Student: A tyrosine on one of the target's strands faces this antibody, with charged and hydrophobic side chains around it. The target is a DUF4265 domain-containing protein from Enterococcus, and the binder is an Fv, numbered sequentially along each chain.

The target sequence is: MLRYENYKLLRVKISCAKLEKNIYRNIAFPMGIKNFEILKILQESIPESIILCYQEEKVIFVCDDIEKSMGRIEGLIDKYWIDGLEYVIEVNEKNKEYNPVLVICKYDTDKNELLKSMESIISSDKKIIIDELADCWMLKKEYCSILLS

The starting Fv is: VH: DVQLQESGPSLVKPSQTLSLTCSVTGDSIGFSPRSWIRKFPGNRLEYMGYVAYNGTAYYNPSLKSRISITRDTSKNQYYLDLNSVTTEDTATYYCANGGPFYWGQGTLVTVSA VL: DIVLTQSPATLSVTPGNSVSLSCRASQSVDYLLHWYQQKSHESPRLLIKYIKIRVSGIPSRFRGRGRGTRFRLSINSVETEDFGMYFCQQQEFFPPTFGGGTKLEIK

The two are predicted to dock like this:
Amino acid sequence: MLRYENYKLLRVKISCAKLEKNIYRNIAFPMGIKNFEILKILQESIPESIILCYQEEKVIFVCDDIEKSMGRIEGLIDKYWIDGLEYVIEVNEKNKEYNPVLVICKYDTDKNELLKSMESIISSDKKIIIDELADCWMLKKEYCSILLS
Amino acid sequence: DVQLQESGPSLVKPSQTLSLTCSVTGDSIGFSPRSWIRKFPGNRLEYMGYVAYNGTAYYNPSLKSRISITRDTSKNQYYLDLNSVTTEDTATYYCANGGPFYWGQGTLVTVSA
Amino acid sequence: DIVLTQSPATLSVTPGNSVSLSCRASQSVDYLLHWYQQKSHESPRLLIKYIKIRVSGIPSRFRGRGRGTRFRLSINSVETEDFGMYFCQQQEFFPPTFGGGTKLEIK
């Protein structure tokens, strides 16, 4: 069964001299972590790049109850971050005004299981549309606990 | 909630420097980069530039070396200087936050002899 | 710079009818396309971000759609408070750029 947690997502614009252009890096973390703390971790993850600006979004993290913390740490990015996906979820319901919502999940989350989970929570008369929007980096759970304390 | 308020002169003579201040309340300027945008007569909008998280400023190439955007995190303010103005710089000037998403009320600056 | 072309320049409509505003980008701006409303003597107001996400407090009669280079803003059953200027804006490339606007006016 999937769980839902309140997260923040920063769309961070980064100057990368090697690419000779600016790119966006989306990062996501629990709502209670302060932006300056997460940006410090991001800067440590990309020491040759310059953080230019960011904008904040409120998002919902959809996660499995089963913790998987397996894998080797390789480089500064993998020390702090795991890969995630950002979706826009729309609910079409008669006589109701729903604003689309931003949802994030781990990269390996099955889109069909996500859809089924959302449908099971919502009334049978509703249509749910899930569109993939962007990739993101999600803060590893061990660092979430440290920064929330 | 974040609030943005522009201040500065409403009239500037040609060849002088236009200087504006954006005062920010409800957020710390040192953690969020801020921008300047202007609206010309005739409804054309131009993004002028922003000051980045690390304090470095980035400018629209159309303004080249005429523009300077700086900040003072202790006053929670950031600033626009536009040098060598002409009547073509007459516009409503806005400070803004986000992509830009949130705008101040704007201040009309007229460049006239 | 990325050119955003909005059409029509002016759109006259009787309240109660529906309209659709067009924004076309000179190259793909991915999902980083936003819509603003500006009424006389007011600052631009963000209506829709990331193509189709309404900002809090924006009525559901405003709907965005599109992808890549072609975008539309729909207003179902236009109300009198909806008249004003509408701008699209891209955030993918620096500098961010704005469309020339569509004026929505009473017929």

How do they meet?

Tutor: That tyrosine is the target's Tyr24. The light chain covers it and nearby strands, while heavy-chain loops rest on the target's Leu52 and Cys53. Every structure and binding effect here is a computer prediction, with nothing measured. Each design is compared with the baseline, the best one so far.

Student: What happens with light-chain Q91I, in CDR-L3?

Tutor: Gln91 lies against the target's Tyr24 and hydrogen-bonds to it. The swap is predicted to be advantageous, and it enters the baseline. Ile91 loses that hydrogen bond and only grazes the tyrosine, so the contacts don't explain the gain.

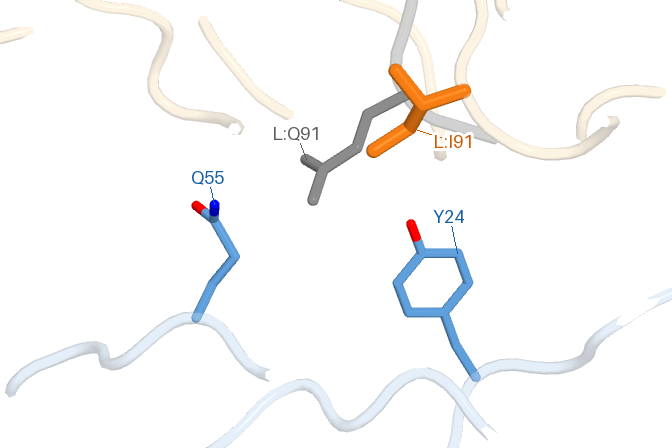
Light-chain Q91I near the target's Tyr24 and Gln55, with the old side chain gray, the new one orange and target residues blue. The close-ups each come from a single predicted structure, whose polar contacts are dashed; some don't hold up in repeat predictions, and the text doesn't count them.

Student: And heavy-chain P100V, in CDR-H3?

Tutor: Pro100 has no lasting contact with the target. This design ranks worse, so proline stays. Valine makes no lasting contact either, but light-chain Glu92 and Phe93 both lose touch with the target's Lys21. Proline restricts the backbone, so it may hold a loop shape that helps position the neighbouring chain.

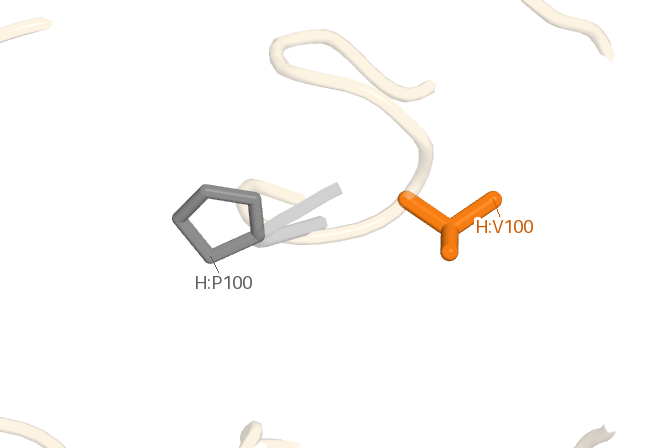
Heavy-chain P100V, with the old binder laid onto the new pose and no target residue close enough to draw.

Student: What about light-chain Y31R, in CDR-L1?

Tutor: Tyr31 hydrogen-bonds to the target's Asn26 and rests against its Leu133 and Ala134. Arginine is predicted to be severely damaging and is dropped. The resulting pose is too uncertain to read contacts from. Probably a flexible, charged chain cannot replace a flat ring that offers both packing surface and a hydroxyl.

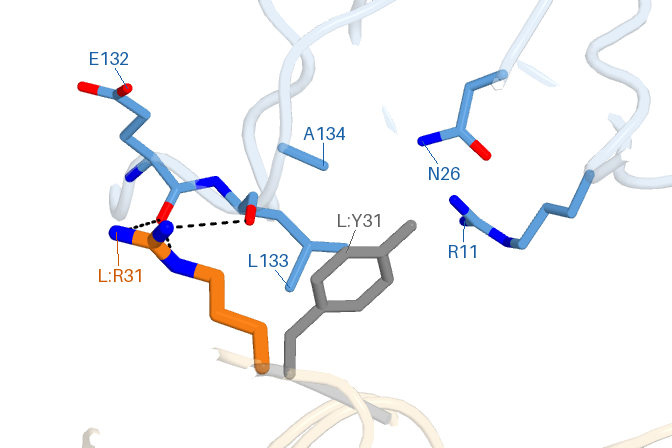
Light-chain Y31R with the target's Arg11, Asn26, Glu132, Leu133 and Ala134.

Student: How does light-chain E92L fare, in CDR-L3?

Tutor: Glu92 forms a salt bridge with the target's Lys21. The leucine design ranks better and becomes the baseline. Leu92 only brushes the target's Tyr24, but the backbone of light-chain Ile91 gains a hydrogen bond to that tyrosine. The Lys21 bridge goes, as does the packing of light-chain Lys52 on the target's Asp131. The loop may settle better against the strand, which could outweigh those losses.

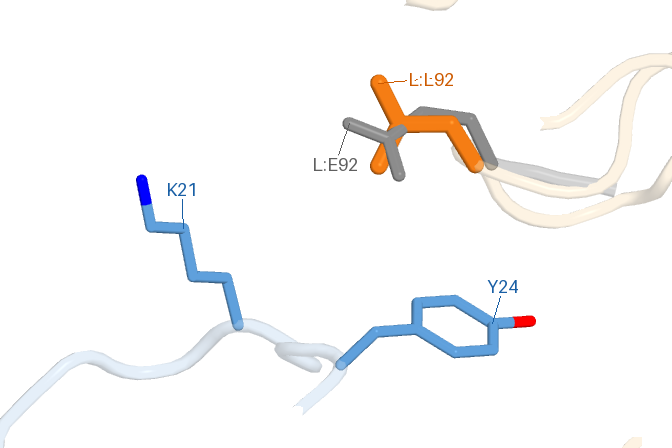
Light-chain E92L beside the target's Lys21 and Tyr24.

Student: What does heavy-chain Y53M do in CDR-H2?

Tutor: Tyr53 leans on the target's Leu52, and their backbones share a hydrogen bond. Methionine is predicted to be tolerated, with no real gain, so the baseline stands. It keeps both contacts and also reaches the target's Cys53, while light-chain Ile91 and Leu92 gain backbone hydrogen bonds to the target's Asn22. A bond between backbones needs no particular side chain, which may explain the tolerance.

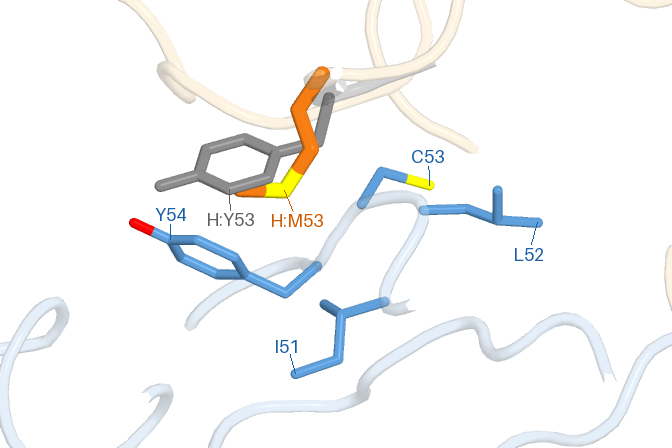
Heavy-chain Y53M with the target's Ile51, Leu52, Cys53 and Tyr54.

Student: And light-chain F94D, in CDR-L3?

Tutor: Phe94 has no consistent partner on the target. Aspartate is predicted to be advantageous and is carried forward. Asp94 makes a salt bridge with the target's Lys13 and a hydrogen bond to its Asn22, and light-chain Lys52 again packs against the target's Asp131. Heavy-chain Tyr50 loses its hydrogen bond to Lys13, and heavy-chain Ala52 and Tyr58 come off the target's Leu52. A small acid matched to this polar, positive spot seems worth that price.

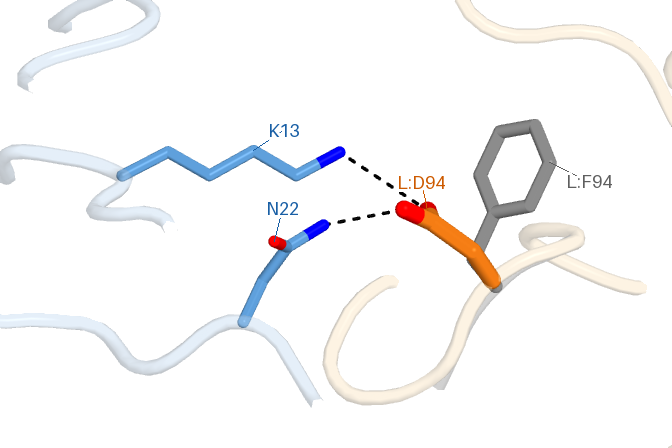
Light-chain F94D near the target's Lys13 and Asn22.

Student: What comes of light-chain L32G, in CDR-L1?

Tutor: Leu32 sits against the target's Tyr24. With glycine the design ranks far worse, and leucine is kept. Gly32 holds no contact with the target. Removing the side chain probably leaves a gap beside the ring, and may loosen the loop too.

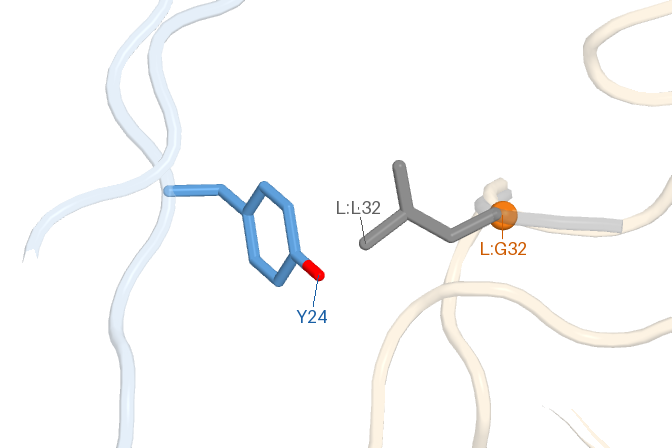
Light-chain L32G beside the target's Tyr24.

Student: How about heavy-chain G99R, in CDR-H3?

Tutor: Gly99 just skims the target's Gln55. The swap is predicted to be damaging, so it is left out. Arg99 brings its positive charge close to the target's Lys13, and light-chain Ile91 loses packing that it has with the target's Tyr24 in the baseline. Charge repulsion is a likely cause, perhaps along with crowding.

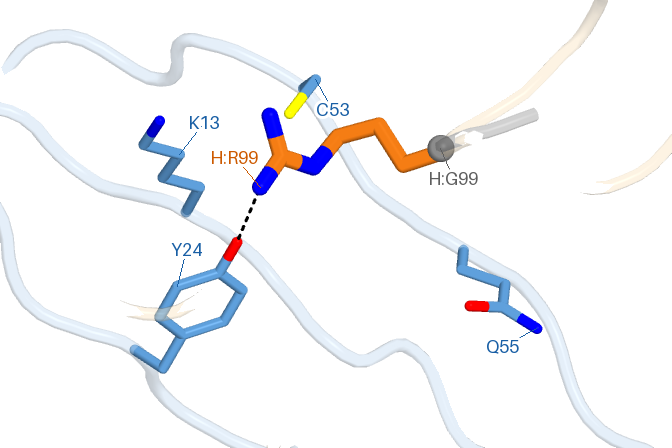
Heavy-chain G99R with the target's Lys13, Tyr24, Cys53 and Gln55.

Student: What is the prediction for heavy-chain S32F, in CDR-H1?

Tutor: Ser32 makes no persistent contact with the target. The design ranks about the same, and serine remains. Phe32 reaches only the fringes of the target's Cys53 and Tyr54, so the ring probably buries too little surface to matter.

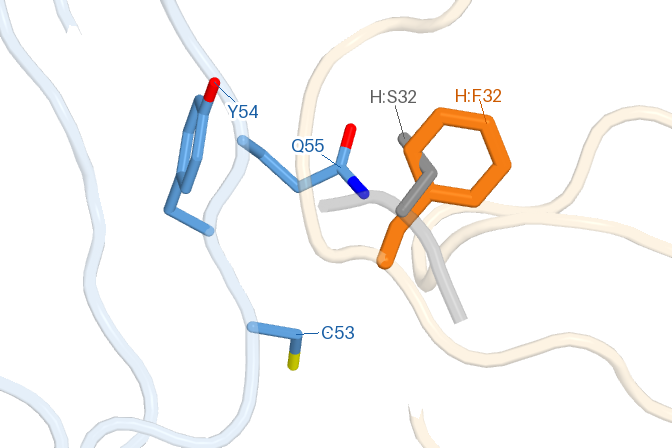
Heavy-chain S32F near the target's Cys53, Tyr54 and Gln55.

Student: And heavy-chain Y50I, in CDR-H2?

Tutor: In the current baseline, this tyrosine has only glancing contact with the target's Lys13 and Leu52. Isoleucine ranks worse and is not adopted. It packs against the target's Cys53, and heavy-chain Tyr58 returns to Leu52, but heavy-chain Phe31 leaves the target's Leu39 and Tyr54. The heavy chain may shift, giving up more useful packing than it gains.

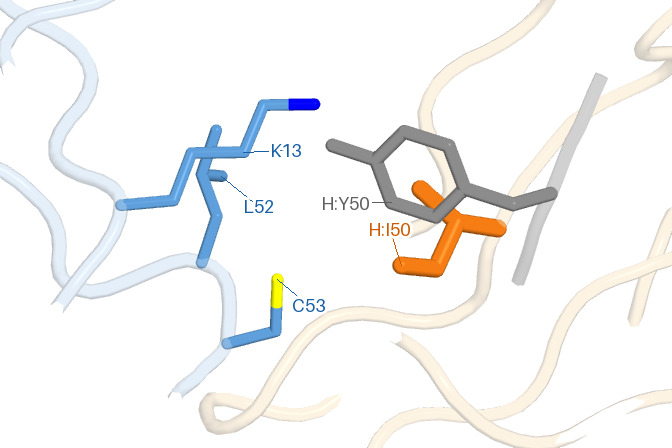
Heavy-chain Y50I with the target's Lys13, Leu52 and Cys53.

Student: Back in CDR-L1, what does light-chain L32N do?

Tutor: It replaces the leucine that lies on the target's Tyr24. Asparagine is predicted to be damaging, so the baseline is unchanged. Asn32 finds no stable partner. In the light-chain framework, Ser60 trades a hydrogen bond to the target's Glu97 for one to its Lys96 backbone, and Arg67 gains one to the target's Glu132 backbone. Asparagine is near leucine in shape but polar, suggesting that Tyr24 needs a nonpolar neighbour here.

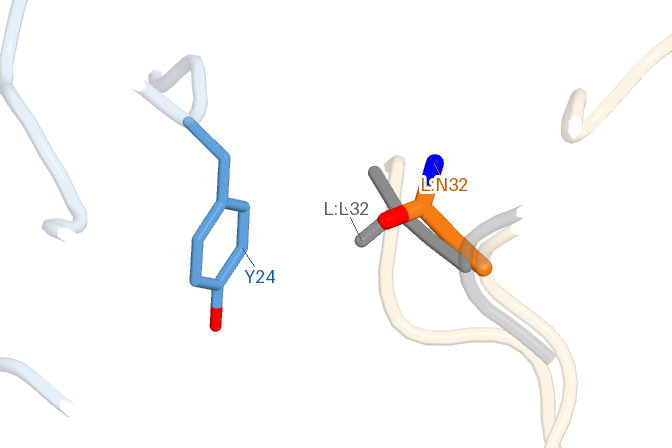
Light-chain L32N next to the target's Tyr24.

Student: Where does light-chain Y50Q, in CDR-L2, rank?

Tutor: This tyrosine rests against the target's Arg11. The design ranks far worse and is set aside. Glutamine still touches Arg11, but heavy-chain Phe31 loses the target's Leu39, and light-chain Ser60 loses a hydrogen bond to its Glu97. An aromatic ring can attract arginine's flat, positive end, and an amide is probably a poor substitute.

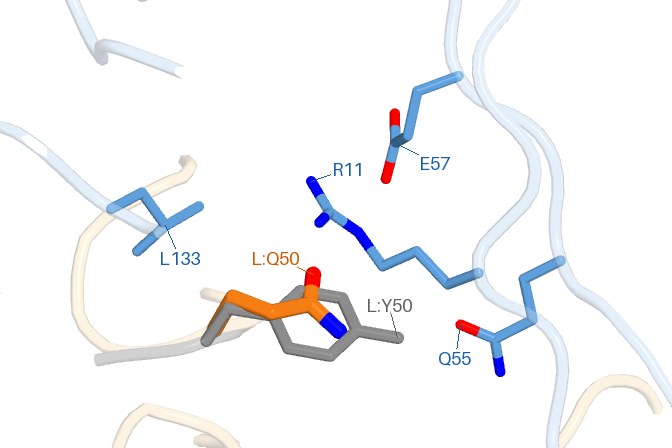
Light-chain Y50Q with the target's Arg11, Gln55, Glu57 and Leu133.

Student: What about light-chain L32F?

Tutor: Again the starting point is leucine against the target's Tyr24. Phenylalanine is predicted to be tolerated without improving matters, so leucine stays. Phe32 keeps that packing, while light-chain Ile91 loses its own on Tyr24 and light-chain Tyr50 gains a hydrogen bond to the target's Gln55. Taken with glycine and asparagine, this suggests the position needs hydrophobic bulk, either aliphatic or aromatic.

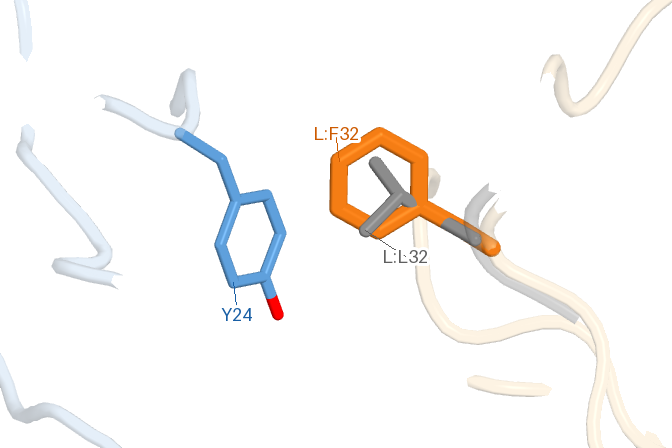
Light-chain L32F alongside the target's Tyr24.

Student: And light-chain S56R, in CDR-L2?

Tutor: Ser56 lightly touches Asn99, in a target loop. The ranking is essentially unchanged, as is the baseline. Arg56 makes the same faint contact, so this probably is a permissive spot on the rim. Heavy-chain Phe31 gains a backbone hydrogen bond with the target's Tyr54, and heavy-chain Ala52 meets its Leu52, without evident benefit.

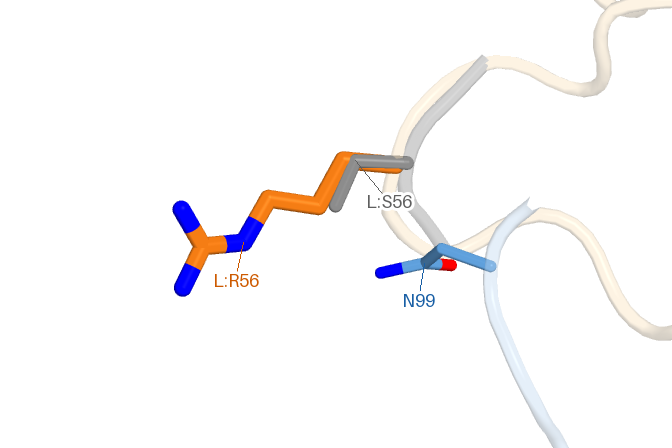
Light-chain S56R near the target's Asn99.

Student: How does light-chain Y50T turn out?

Tutor: It removes the CDR-L2 ring that lies against the target's Arg11. The swap is predicted to be strongly damaging, and tyrosine is retained. Thr50 hydrogen-bonds to the target's Glu57 instead. Some packing appears elsewhere, including light-chain Tyr31 on Arg11, but light-chain Lys52 and Ile53 lose packing on the target's Asp131 and Val88, and light-chain Arg54 loses its salt bridge with the target's Glu90. Both threonine and glutamine point to the ring as the likely requirement.

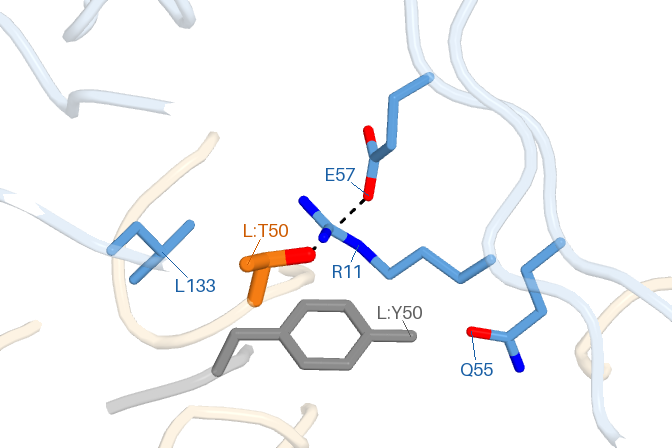
Light-chain Y50T with the target's Arg11, Gln55, Glu57 and Leu133.

Student: What happens with light-chain D94W, in CDR-L3?

Tutor: Asp94 pairs with the target's Lys13 and hydrogen-bonds to its Asn22. Tryptophan ranks far worse, so aspartate stays. Trp94 merely grazes both residues, though heavy-chain Tyr58 regains the target's Leu52. Since phenylalanine also ranks below aspartate, this spot seems to reward charge pairing and hydrogen bonding over aromatic bulk.

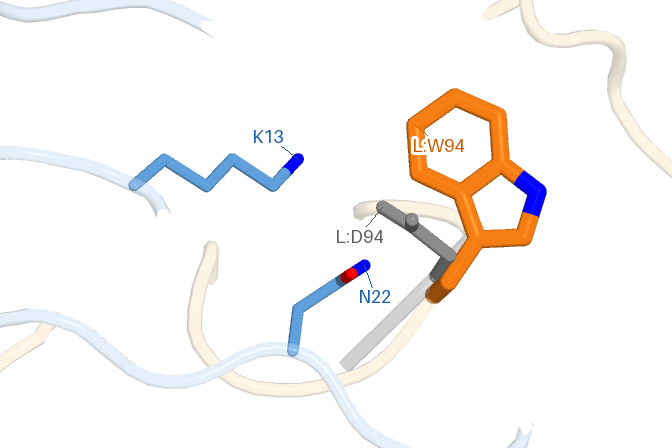
Light-chain D94W beside the target's Lys13 and Asn22.

Student: Which design is best overall?

Tutor: The one carrying light-chain Q91I, E92L and F94D, all in CDR-L3. It ranks far better than the start, and its interface is predicted with confidence, though whether it really binds is unknown.

Its sequence is: VH: DVQLQESGPSLVKPSQTLSLTCSVTGDSIGFSPRSWIRKFPGNRLEYMGYVAYNGTAYYNPSLKSRISITRDTSKNQYYLDLNSVTTEDTATYYCANGGPFYWGQGTLVTVSA VL: DIVLTQSPATLSVTPGNSVSLSCRASQSVDYLLHWYQQKSHESPRLLIKYIKIRVSGIPSRFRGRGRGTRFRLSINSVETEDFGMYFCQQILFDPPTFGGGTKLEIK

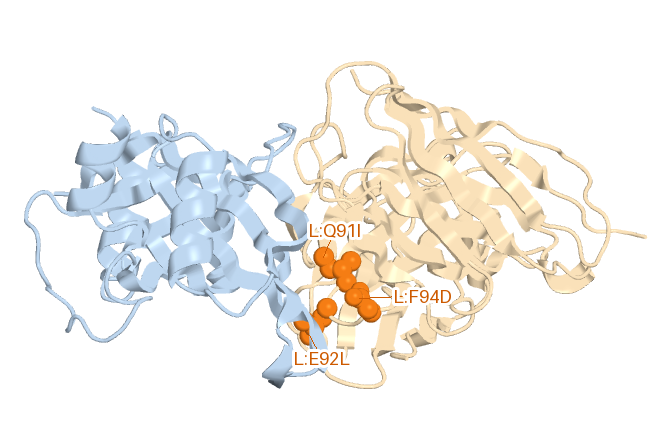
The whole final complex, with the target pale blue, the binder pale orange and side chains that differ from the start as orange spheres.

Student: So what does this target want from a binder?

Tutor: The predictions favor an interface carried mostly by the light chain. On that chain they favor tyrosine at 31 for the target's Asn26, Leu133 and Ala134, tyrosine at 50 for its Arg11, and aspartate at 94 for its Lys13 and Asn22. Around the target's Tyr24 they favor hydrophobic light-chain residues: leucine or phenylalanine at 32, isoleucine at 91 and leucine at 92. Light-chain Lys49, Lys52, Arg54 and Arg63 also pair with target acids in the model, although no swap tests them.

On the heavy chain, the predictions favor keeping Tyr50, Gly99 and Pro100 despite their scant direct contact. Heavy-chain positions 32 and 53 and light-chain position 56 each tolerate the one swap tried. The changes to avoid are replacing light-chain Tyr31 or Tyr50 with a ringless polar residue, putting a tiny or polar residue at light-chain 32, and facing the target's Lys13 with a positive charge or with a bulky ring in place of the acid.